Q: The target is a DUF4286 domain-containing protein from Flavobacteriaceae: MVIYNVTSNMSQSLEAEWLEWTREHIAQVLGTGLFMDARLTKVLVEEEDSSSTYSIQYKASSRESLDLYYEKYAPSLRKLAYDKFGETVLSFRTELEVIDEYRVHPNLN

The starting antibody Fv, with heavy (HC) and light (LC) chains each numbered sequentially, is: VH: EVTLKESGPALVKPTQTLTLTCTFSGFSLSTTGVGVGWIRQPPGKALEWLANILFNDQKFYNPSLKNRLTISKDTSKNQVVLTMTNMDPVDTATYYCARSIQQTLDVWGQGTMVTVSS VL: DIQMTQSPSSLSASVGDRVTITCLASEDILGELAWYQQKPGKAPKLLIYAVSRLESGVPSRFSGSGSGTDYTLTISSLQPEDFATYYCQQGLFNKFTFGGGTKVEIK

Backbone model:
């Protein structure tokens, strides 16, 4: 299980517009059928330059699915983001491997 | 083998809500990359896509009909349900459900004719 | 929204003719294009997916080509069973659009 993580930073004045746009963008990424789900989170850090940082974590169905995403869809989807925001939104991409997953089980009464 | 079958009313009055059920067999909506779509065709006219629902519960709607459509699935029953509100005579069509795989509609149901008339 | 412009809307042809049908997308669809055949009173049947890949059981006289926004279906030697209506469909991000259809009739 591989997580494709996209971290984005933008000024607080762009935050609302970026969030609205990004919800549509996440739907497009999930519409490729290559990801199980996505999580949109805000990084809770006070930035000196009055910026905000967000992380989107896409759970890829497989390593092969993520590689296909990079080859076929990522160039176009990244271009759409760049055409909309240019350099006003800076993005950083990382891959995370899920080693283990832990849950709290419901207790029986 | 993969099959899909549409069920619902043959006649609906204007302003009523249409509810259509797609019952399928030979595949599961829990399978990665799989979905079910709804398509309609007015008599003598072109195919019009309505909605898709995917294995990951992502839902997509025809933008011109978005406010009238709701799609849902019950994976345990092998069913997908489409609801379309405020029916009008122009919505008279044959309604199909189809399996979506690899961004195509590879297996179609036989279709069900829905007439919207006073 | 991605618009699909299919042409011609109808054509007349004889058995043995080469038939070409085109679809233009309003933007790049990344090769997410399929072709369907529909006979009167029947559900559409998938012929070609991913631009050029034939669905199982589809005769080799059917072929697809194109990229970006421009796509073509070709029937190299038209047969009697090929008189039908043909539709293209873009499927990018599972948000589908069909072309207007092309009716192929006997001349």
């Amino acid at each position: 299980m591989v997580i494709y993580n996209v971290t984005s930073n933008m000024s607080q004045s762009l935050e609302a517009e970026w969030l609205e746009w990004t919800r549509e963008h996440i739907a497009q990424v999930l519409g490729t059928g290559l990801f199980m789900d996505a999580r949109l989170t805000k990084v809770l850090v006070e930035e000196e330059d009055s910026s905000s940082t967000y992380s989107i974590q896409y759970k890829a169905s497989s390593r092969e699915s993520l590689d296909l995403y990079y080859e076929k869809y990522a160039p176009s989807l990244r271009k759409l983001a760049y055409d909309k925001f240019g350099e006003t939104v800076l993005s950083f991409r990382t891959e995370l491997e899920v080693i283990d997953e832990y849950r709290v089980h419901p207790n029986l009464n | 083998e993969v099959t899909l079958k549409e069920s619902g009313p043959a006649l609906v009055k204007p302003t009523q809500t249409l509810t259509l059920t797609c019952t399928f067999s030979g595949f599961s909506l829990s399978t990665t990359g799989v979905g079910v779509g709804w398509i309609r065709q007015p008599p003598g006219k072109a195919l019009e896509w309505l909605a898709n629902i995917l294995f990951n519960d992502q839902k997509f709607y025809n933008p011109s009909l978005k406010n009238r459509l709701t799609i849902s699935k019950d994976t345990s029953k092998n069913q997908v349900v489409l609801t379309m509100t405020n029916m009008d005579p122009v919505d008279t069509a044959t309604y199909y459900c189809a399996r979506s795989i690899q961004q195509t509609l590879d297996v179609w149901g036989q279709g069900t004719m829905v007439t919207v008339s006073s | 929204d991605i618009q699909m412009t299919q042409s011609p809307s109808s054509l007349s042809a004889s058995v043995g003719d080469r038939v070409t049908i085109t679809c233009l997308a309003s933007e790049d669809i990344l090769g997410e294009l399929a072709w369907y055949q529909q006979k009167p009173g029947k559900a559409p049947k998938l012929l070609i997916y991913a631009v050029s890949r034939l669905e199982s059981g589809v005769p080799s006289r059917f072929s697809g080509s194109g990229s970006g926004t421009d796509y073509t279906l070709t029937i190299s030697s038209l047969q009697p069973e090929d008189f039908a209506t043909y539709y293209c469909q873009q499927g990018l991000f599972n948000k589908f659009t069909f072309g207007g259809g092309t009716k192929v009739e006997i001349k």

A: Every structure and binding outcome here is computed rather than measured.

Q: Briefly, what does HC F60M with LC E55Q do to binding?

A: It improves predicted binding, and this design becomes the baseline. HC F60 rests against target A27 and G31, whereas methionine makes no lasting contact, and neither does either residue at LC 55. HC Q103 gains a hydrogen bond to the backbone of target T32, so the benefit may be indirect. Neither swap can be credited alone.

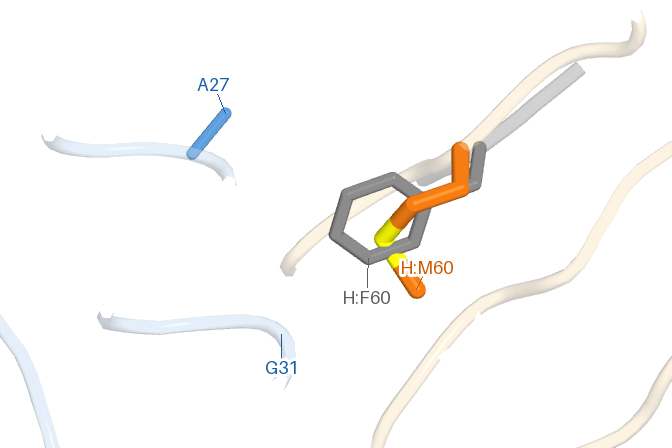
HC F60M near target A27 and G31, with the old side chain gray, the new one orange and target residues blue. The close-ups each come from a single predicted structure, whose polar contacts are dashed; the text follows the consensus of the predictions, so the two can differ.

Q: After LC F93H, does the binder bind more or less avidly?

A: Far less avidly, the prediction says. In CDR-L3, phenylalanine nestles against target Q28, T32, Y73 and L77, all helical residues. Histidine keeps only Y73 and L77, and HC Q103 loses its new bond. This patch probably needs the larger, less polar ring.

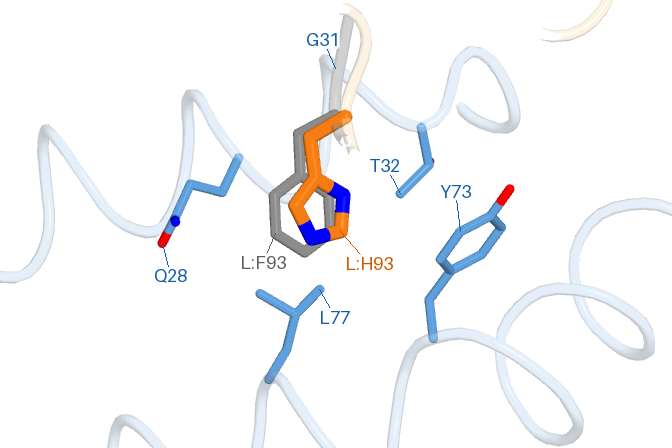
LC F93H among target Q28, T32, Y73 and L77.

Q: In which direction does HC N56F push binding?

A: Sharply downward in the model. This CDR-H2 asparagine hydrogen-bonds to the backbone of target L30 and F35 and leans on M36. The variant cannot be placed reliably, plausibly because phenylalanine adds bulk and has no amide to offer that backbone.

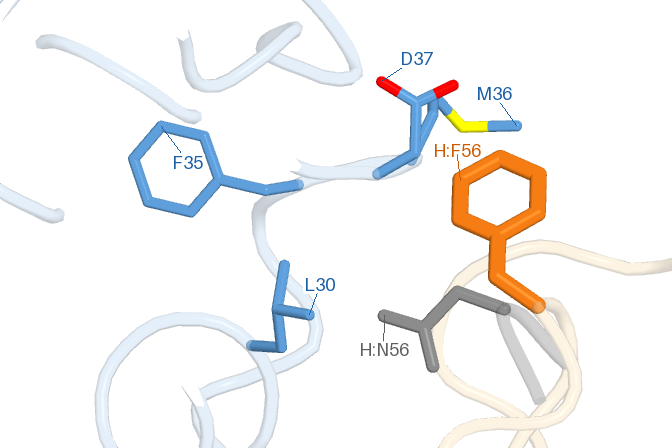
HC N56F overlaid on the baseline pose, near target L30, F35 and M36.

Q: How does HC F55L with LC L30V/K95V stack up against the baseline?

A: Far behind on predicted binding. HC F55 lies against target G33 and M36, while LC L30 and K95 only graze the target. Losing the aromatic ring is a reasonable suspect, but the swaps come together and the new pose is uncertain.

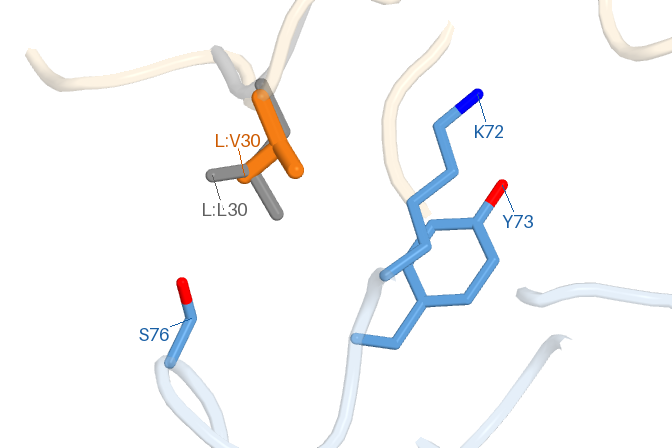
LC L30V beside target K72, Y73 and S76.

Q: Does LC E32W represent an improvement?

A: No, a large predicted regression, with no dependable pose. The CDR-L1 glutamate forms a salt bridge with target K72 and a hydrogen bond with Y73. A bulky, neutral tryptophan cannot pair with the lysine's charge, which probably contributes.

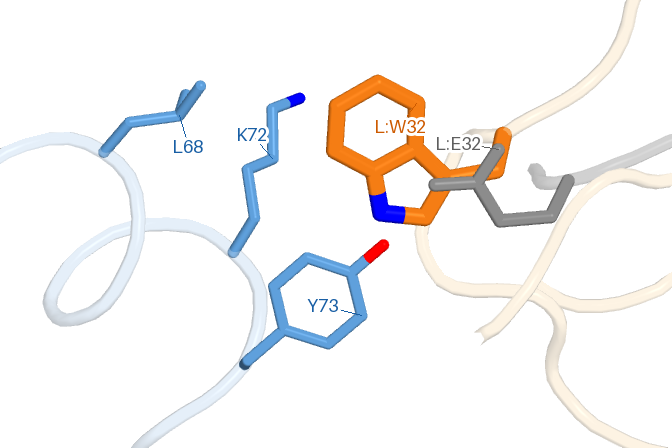
LC E32W near target L68, K72 and Y73.

Q: What would you expect from LC E32S/Q55E/F93N?

A: Expect much weaker binding. The swaps remove both the charge facing target K72 and the ring against Y73 and L77, while reverting LC 55, which has no stable contact. The variant's placement is unresolved, as is each swap's share of the loss.

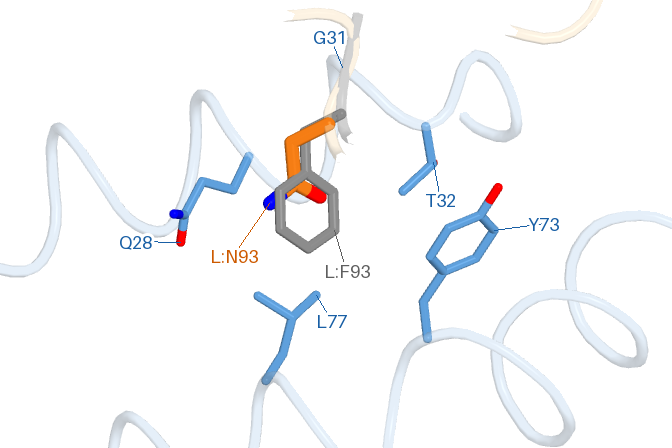
LC F93N overlaid on the baseline pose, near target Q28, T32, Y73 and L77.

Q: Briefly, HC T32E and binding?

A: It improves in the prediction, and the swap joins the baseline. The CDR-H1 threonine only brushes target G33, M36 and S61. Glutamate hydrogen-bonds to target S61 and S65, its longer side chain apparently bringing a good acceptor within reach of both serines.

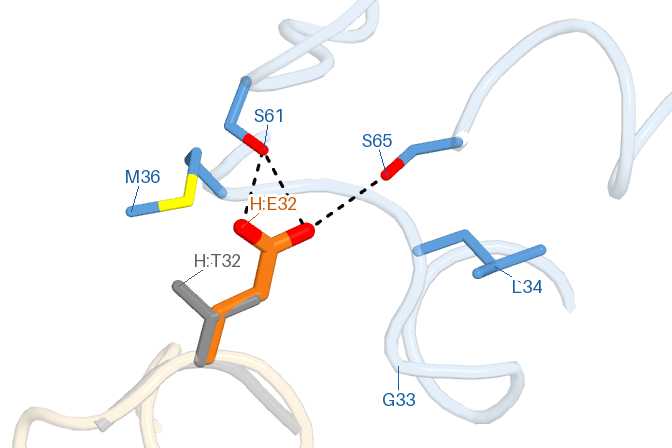
HC T32E near target G33, M36, S61 and S65.

Q: After LC E32S alone, is binding more or less avid?

A: Less avid, as modelled. Serine scarcely reaches target K72, and both the salt bridge and the hydrogen bond to Y73 disappear. Being short and uncharged, it seems a poor substitute for a carboxylate.

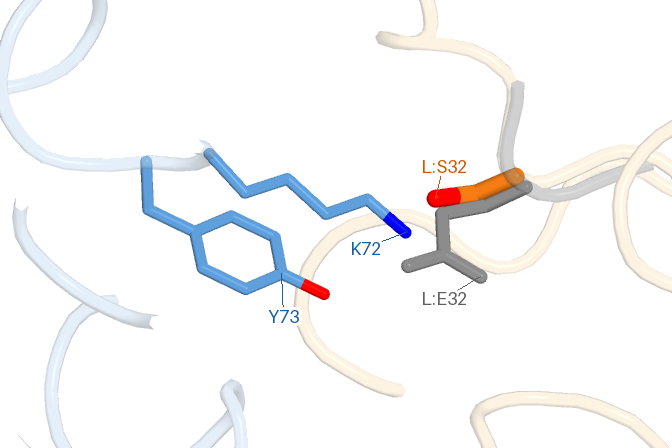
LC E32S beside target K72 and Y73.

Q: Which way does HC N56G push binding?

A: Downward, by prediction. Glycine loses the bonds to the backbone of target L30 and F35 and only skims M36. HC L54 and Q58 also lose their packing against target G31 and A27 respectively, though LC N94 gains some against G31. Since both glycine and phenylalanine hurt, the amide itself probably matters.

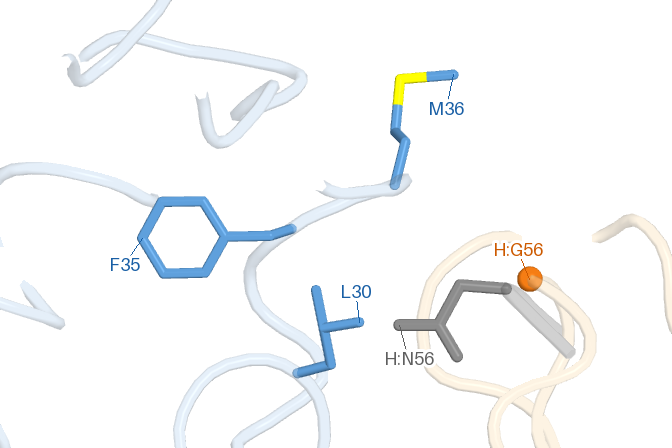
HC N56G beside target L30, F35 and M36.

Q: How does HC Q102L/T104S with LC E32D compare with the baseline?

A: It comes out ahead on predicted binding, and all three swaps carry forward. The shorter aspartate packs less against target K72 but keeps the salt bridge and the bond to Y73. LC L30 now rests on Y73, while HC Q103 loses its bond to that tyrosine. Neither swapped CDR-H3 position holds a steady contact before or after, so the contacts leave the gain largely unexplained.

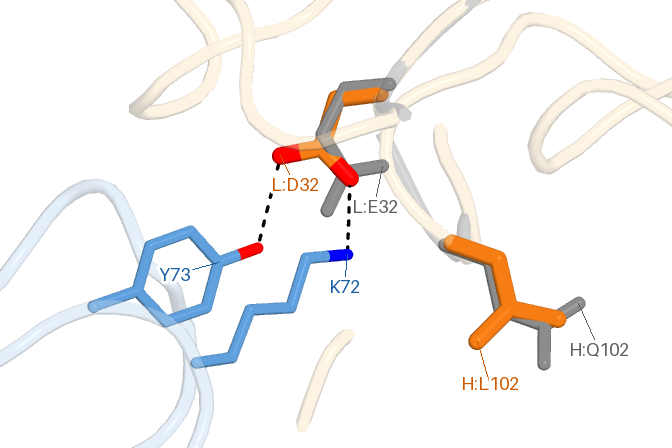
LC E32D and HC Q102L, with target K72 and Y73.

Q: Is HC G33V with LC L92W/F93H an improvement?

A: No, a steep computed regression that leaves the pose in doubt. In the baseline, HC G33 grazes target G33, and LC L92 and F93 both press against target Y73. LC F93H is already damaging alone and may suffice here, so the effect of enlarging the other two is unknown.

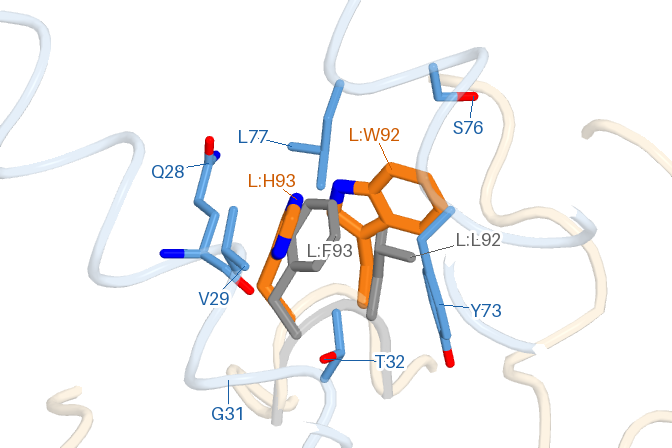
LC L92W/F93H overlaid on the baseline pose, near target Q28, T32, Y73 and L77.

Q: What would you expect with LC L30M/N94D?

A: Expect far weaker binding. Methionine keeps leucine's contact with target Y73 and adds S76. LC N94 hydrogen-bonds to the backbone of target G31 through both its main chain and side chain, whereas aspartate merely sits against it. Aspartate's side chain lacks a hydrogen-bond donor, a plausible cause, though that swap is not isolated.

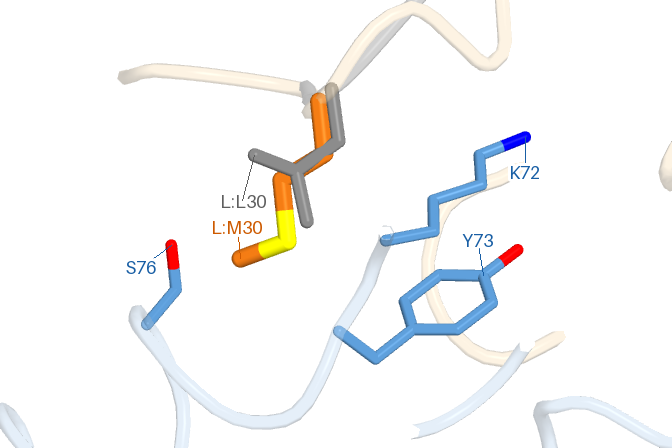
LC L30M beside target K72, Y73 and S76.

Q: Briefly, HC F55Y/N56E with LC N94T?

A: It badly impairs predicted binding, and no trustworthy pose emerges. The swaps alter the ring against target G33 and M36 and both asparagines that bond to the target's backbone. A longer, charged residue at HC 56 may fit poorly, but the others could contribute.

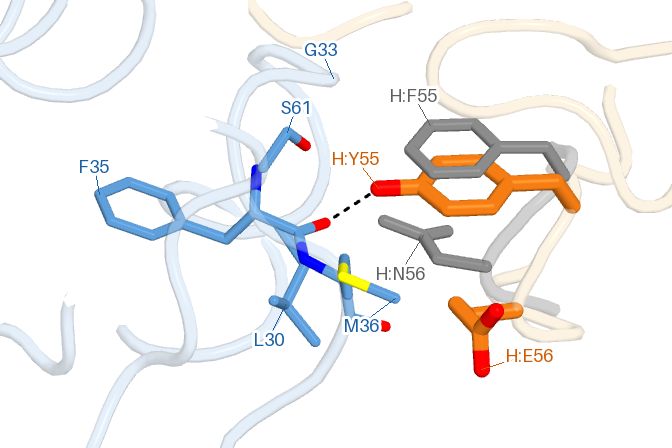
HC F55Y/N56E near target L30, G33, F35 and M36.

Q: After LC D32E/L92E/F93Q, does it bind more or less avidly?

A: Much less avidly, the model suggests, without settling on a placement. Glutamate at LC 32 pairs with target K72 in earlier baselines, so suspicion falls on trading the hydrophobic side chains around target Y73 for polar ones.

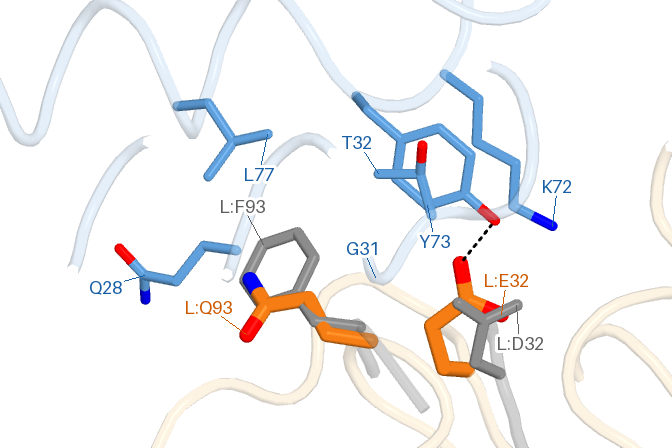
LC D32E/F93Q near target Q28, T32, K72, Y73 and L77.

Q: In which direction does HC E32L/L54Y/N56V move binding?

A: Steeply downward in the prediction. The side chains bonding to target S61 and S65 and to the L30 and F35 backbone become nonpolar, and the leucine against target G31 becomes a larger ring. Lost hydrogen bonds are a likely reason, but the new contacts cannot be read reliably.

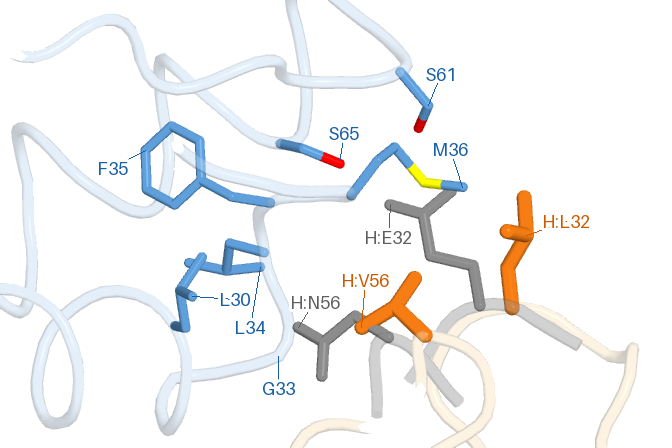
HC E32L/N56V overlaid on the baseline pose, near target L30, F35, S61 and S65.

Q: How does LC L30W/N94T stack up?

A: Far behind the baseline on computed binding. Tryptophan contacts target S76 where leucine contacts Y73, while threonine preserves the hydrogen bonds to target G31. The indole may be too bulky, but these modest contact changes do not explain so large a drop.

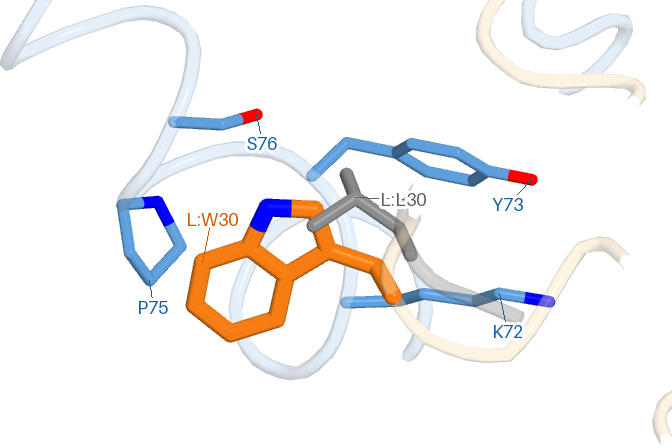
LC L30W near target K72, Y73, P75 and S76.

Q: Does HC F55Y with LC L30D improve binding?

A: No, it is a major predicted regression, with uncertain geometry. One swap adds a hydroxyl to the ring against target G33 and M36, and the other puts a charge where leucine meets target Y73. Either could make a buried surface costlier to strip of water.

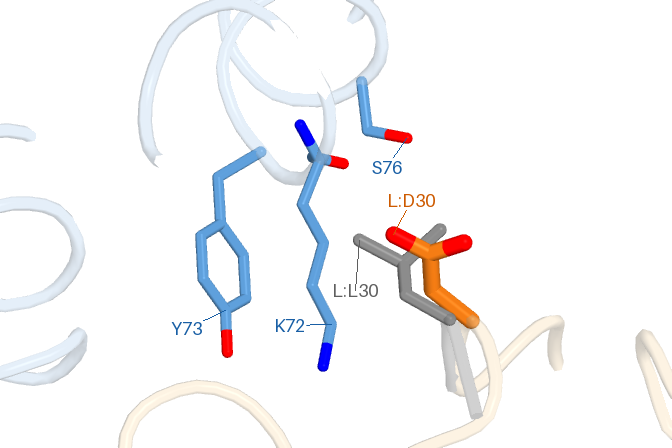
LC L30D overlaid on the baseline pose, near target K72, Y73 and S76.

Q: What would you expect from HC E32T/F55W/Q103H?

A: Expect much weaker binding. This removes the glutamate reaching target S61 and S65, enlarges the ring against G33 and M36, and replaces the glutamine bonded to the backbone of target T32. The reversion undoes an earlier gain and probably contributes, but without a credible pose the rest is unclear.

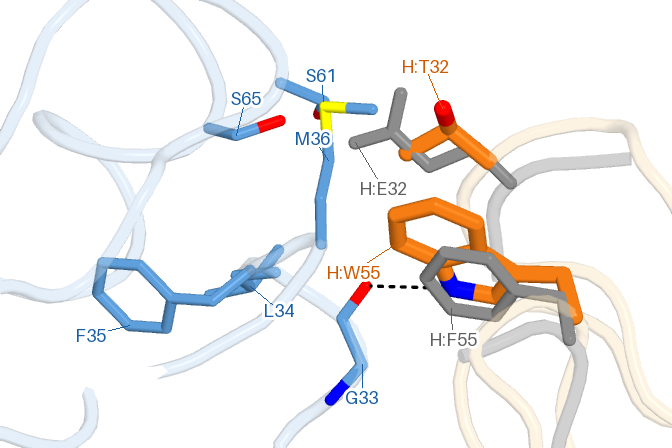
HC E32T/F55W near target G33, M36, S61 and S65.

Q: Which design is best overall?

A: The one carrying HC T32E/F60M/Q102L/T104S and LC E32D/E55Q. Its predicted binding is far better than the start's, with moderate confidence in the interface. Its sequence is: VH: EVTLKESGPALVKPTQTLTLTCTFSGFSLSTEGVGVGWIRQPPGKALEWLANILFNDQKMYNPSLKNRLTISKDTSKNQVVLTMTNMDPVDTATYYCARSILQSLDVWGQGTMVTVSS VL: DIQMTQSPSSLSASVGDRVTITCLASEDILGDLAWYQQKPGKAPKLLIYAVSRLQSGVPSRFSGSGSGTDYTLTISSLQPEDFATYYCQQGLFNKFTFGGGTKVEIK

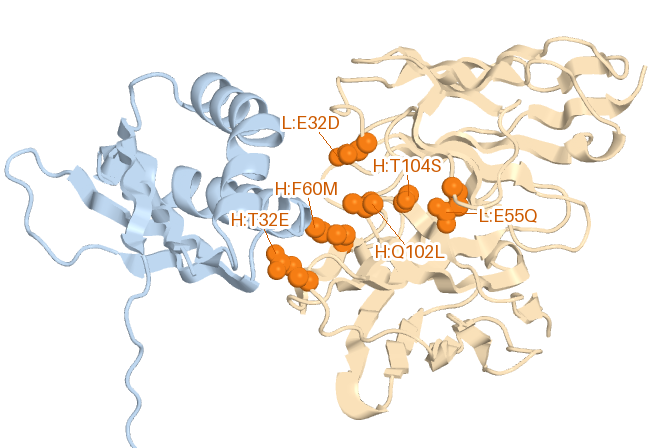
The final complex, with the target pale blue, the binder pale orange and side chains that differ from the start as orange spheres.

Q: What does this target want from a binder?

A: The predictions favor acidic side chains at two sites: glutamate at HC 32 for target S61 and S65, and aspartate or glutamate at LC 32 for target K72 and Y73. They also favor asparagine at HC 56 for the backbone of target L30 and F35, and phenylalanine at LC 93 against target Q28, T32, Y73 and L77. Single swaps support the importance of all four positions.

Less directly, combined swaps argue for keeping HC L54 and F55 against target G31, G33 and M36, the leucines at LC 30 and 92 around target Y73, and LC N94 and HC Q103 bonded to the backbone of target G31 and T32.

The predictions disfavor removing the charge at LC 32, replacing the amide at HC 56, and making the hydrophobic contacts more polar, above all at LC 93. Extra aromatic bulk also looks risky, since every design that introduces tryptophan or tyrosine at the interface fares far worse in the model.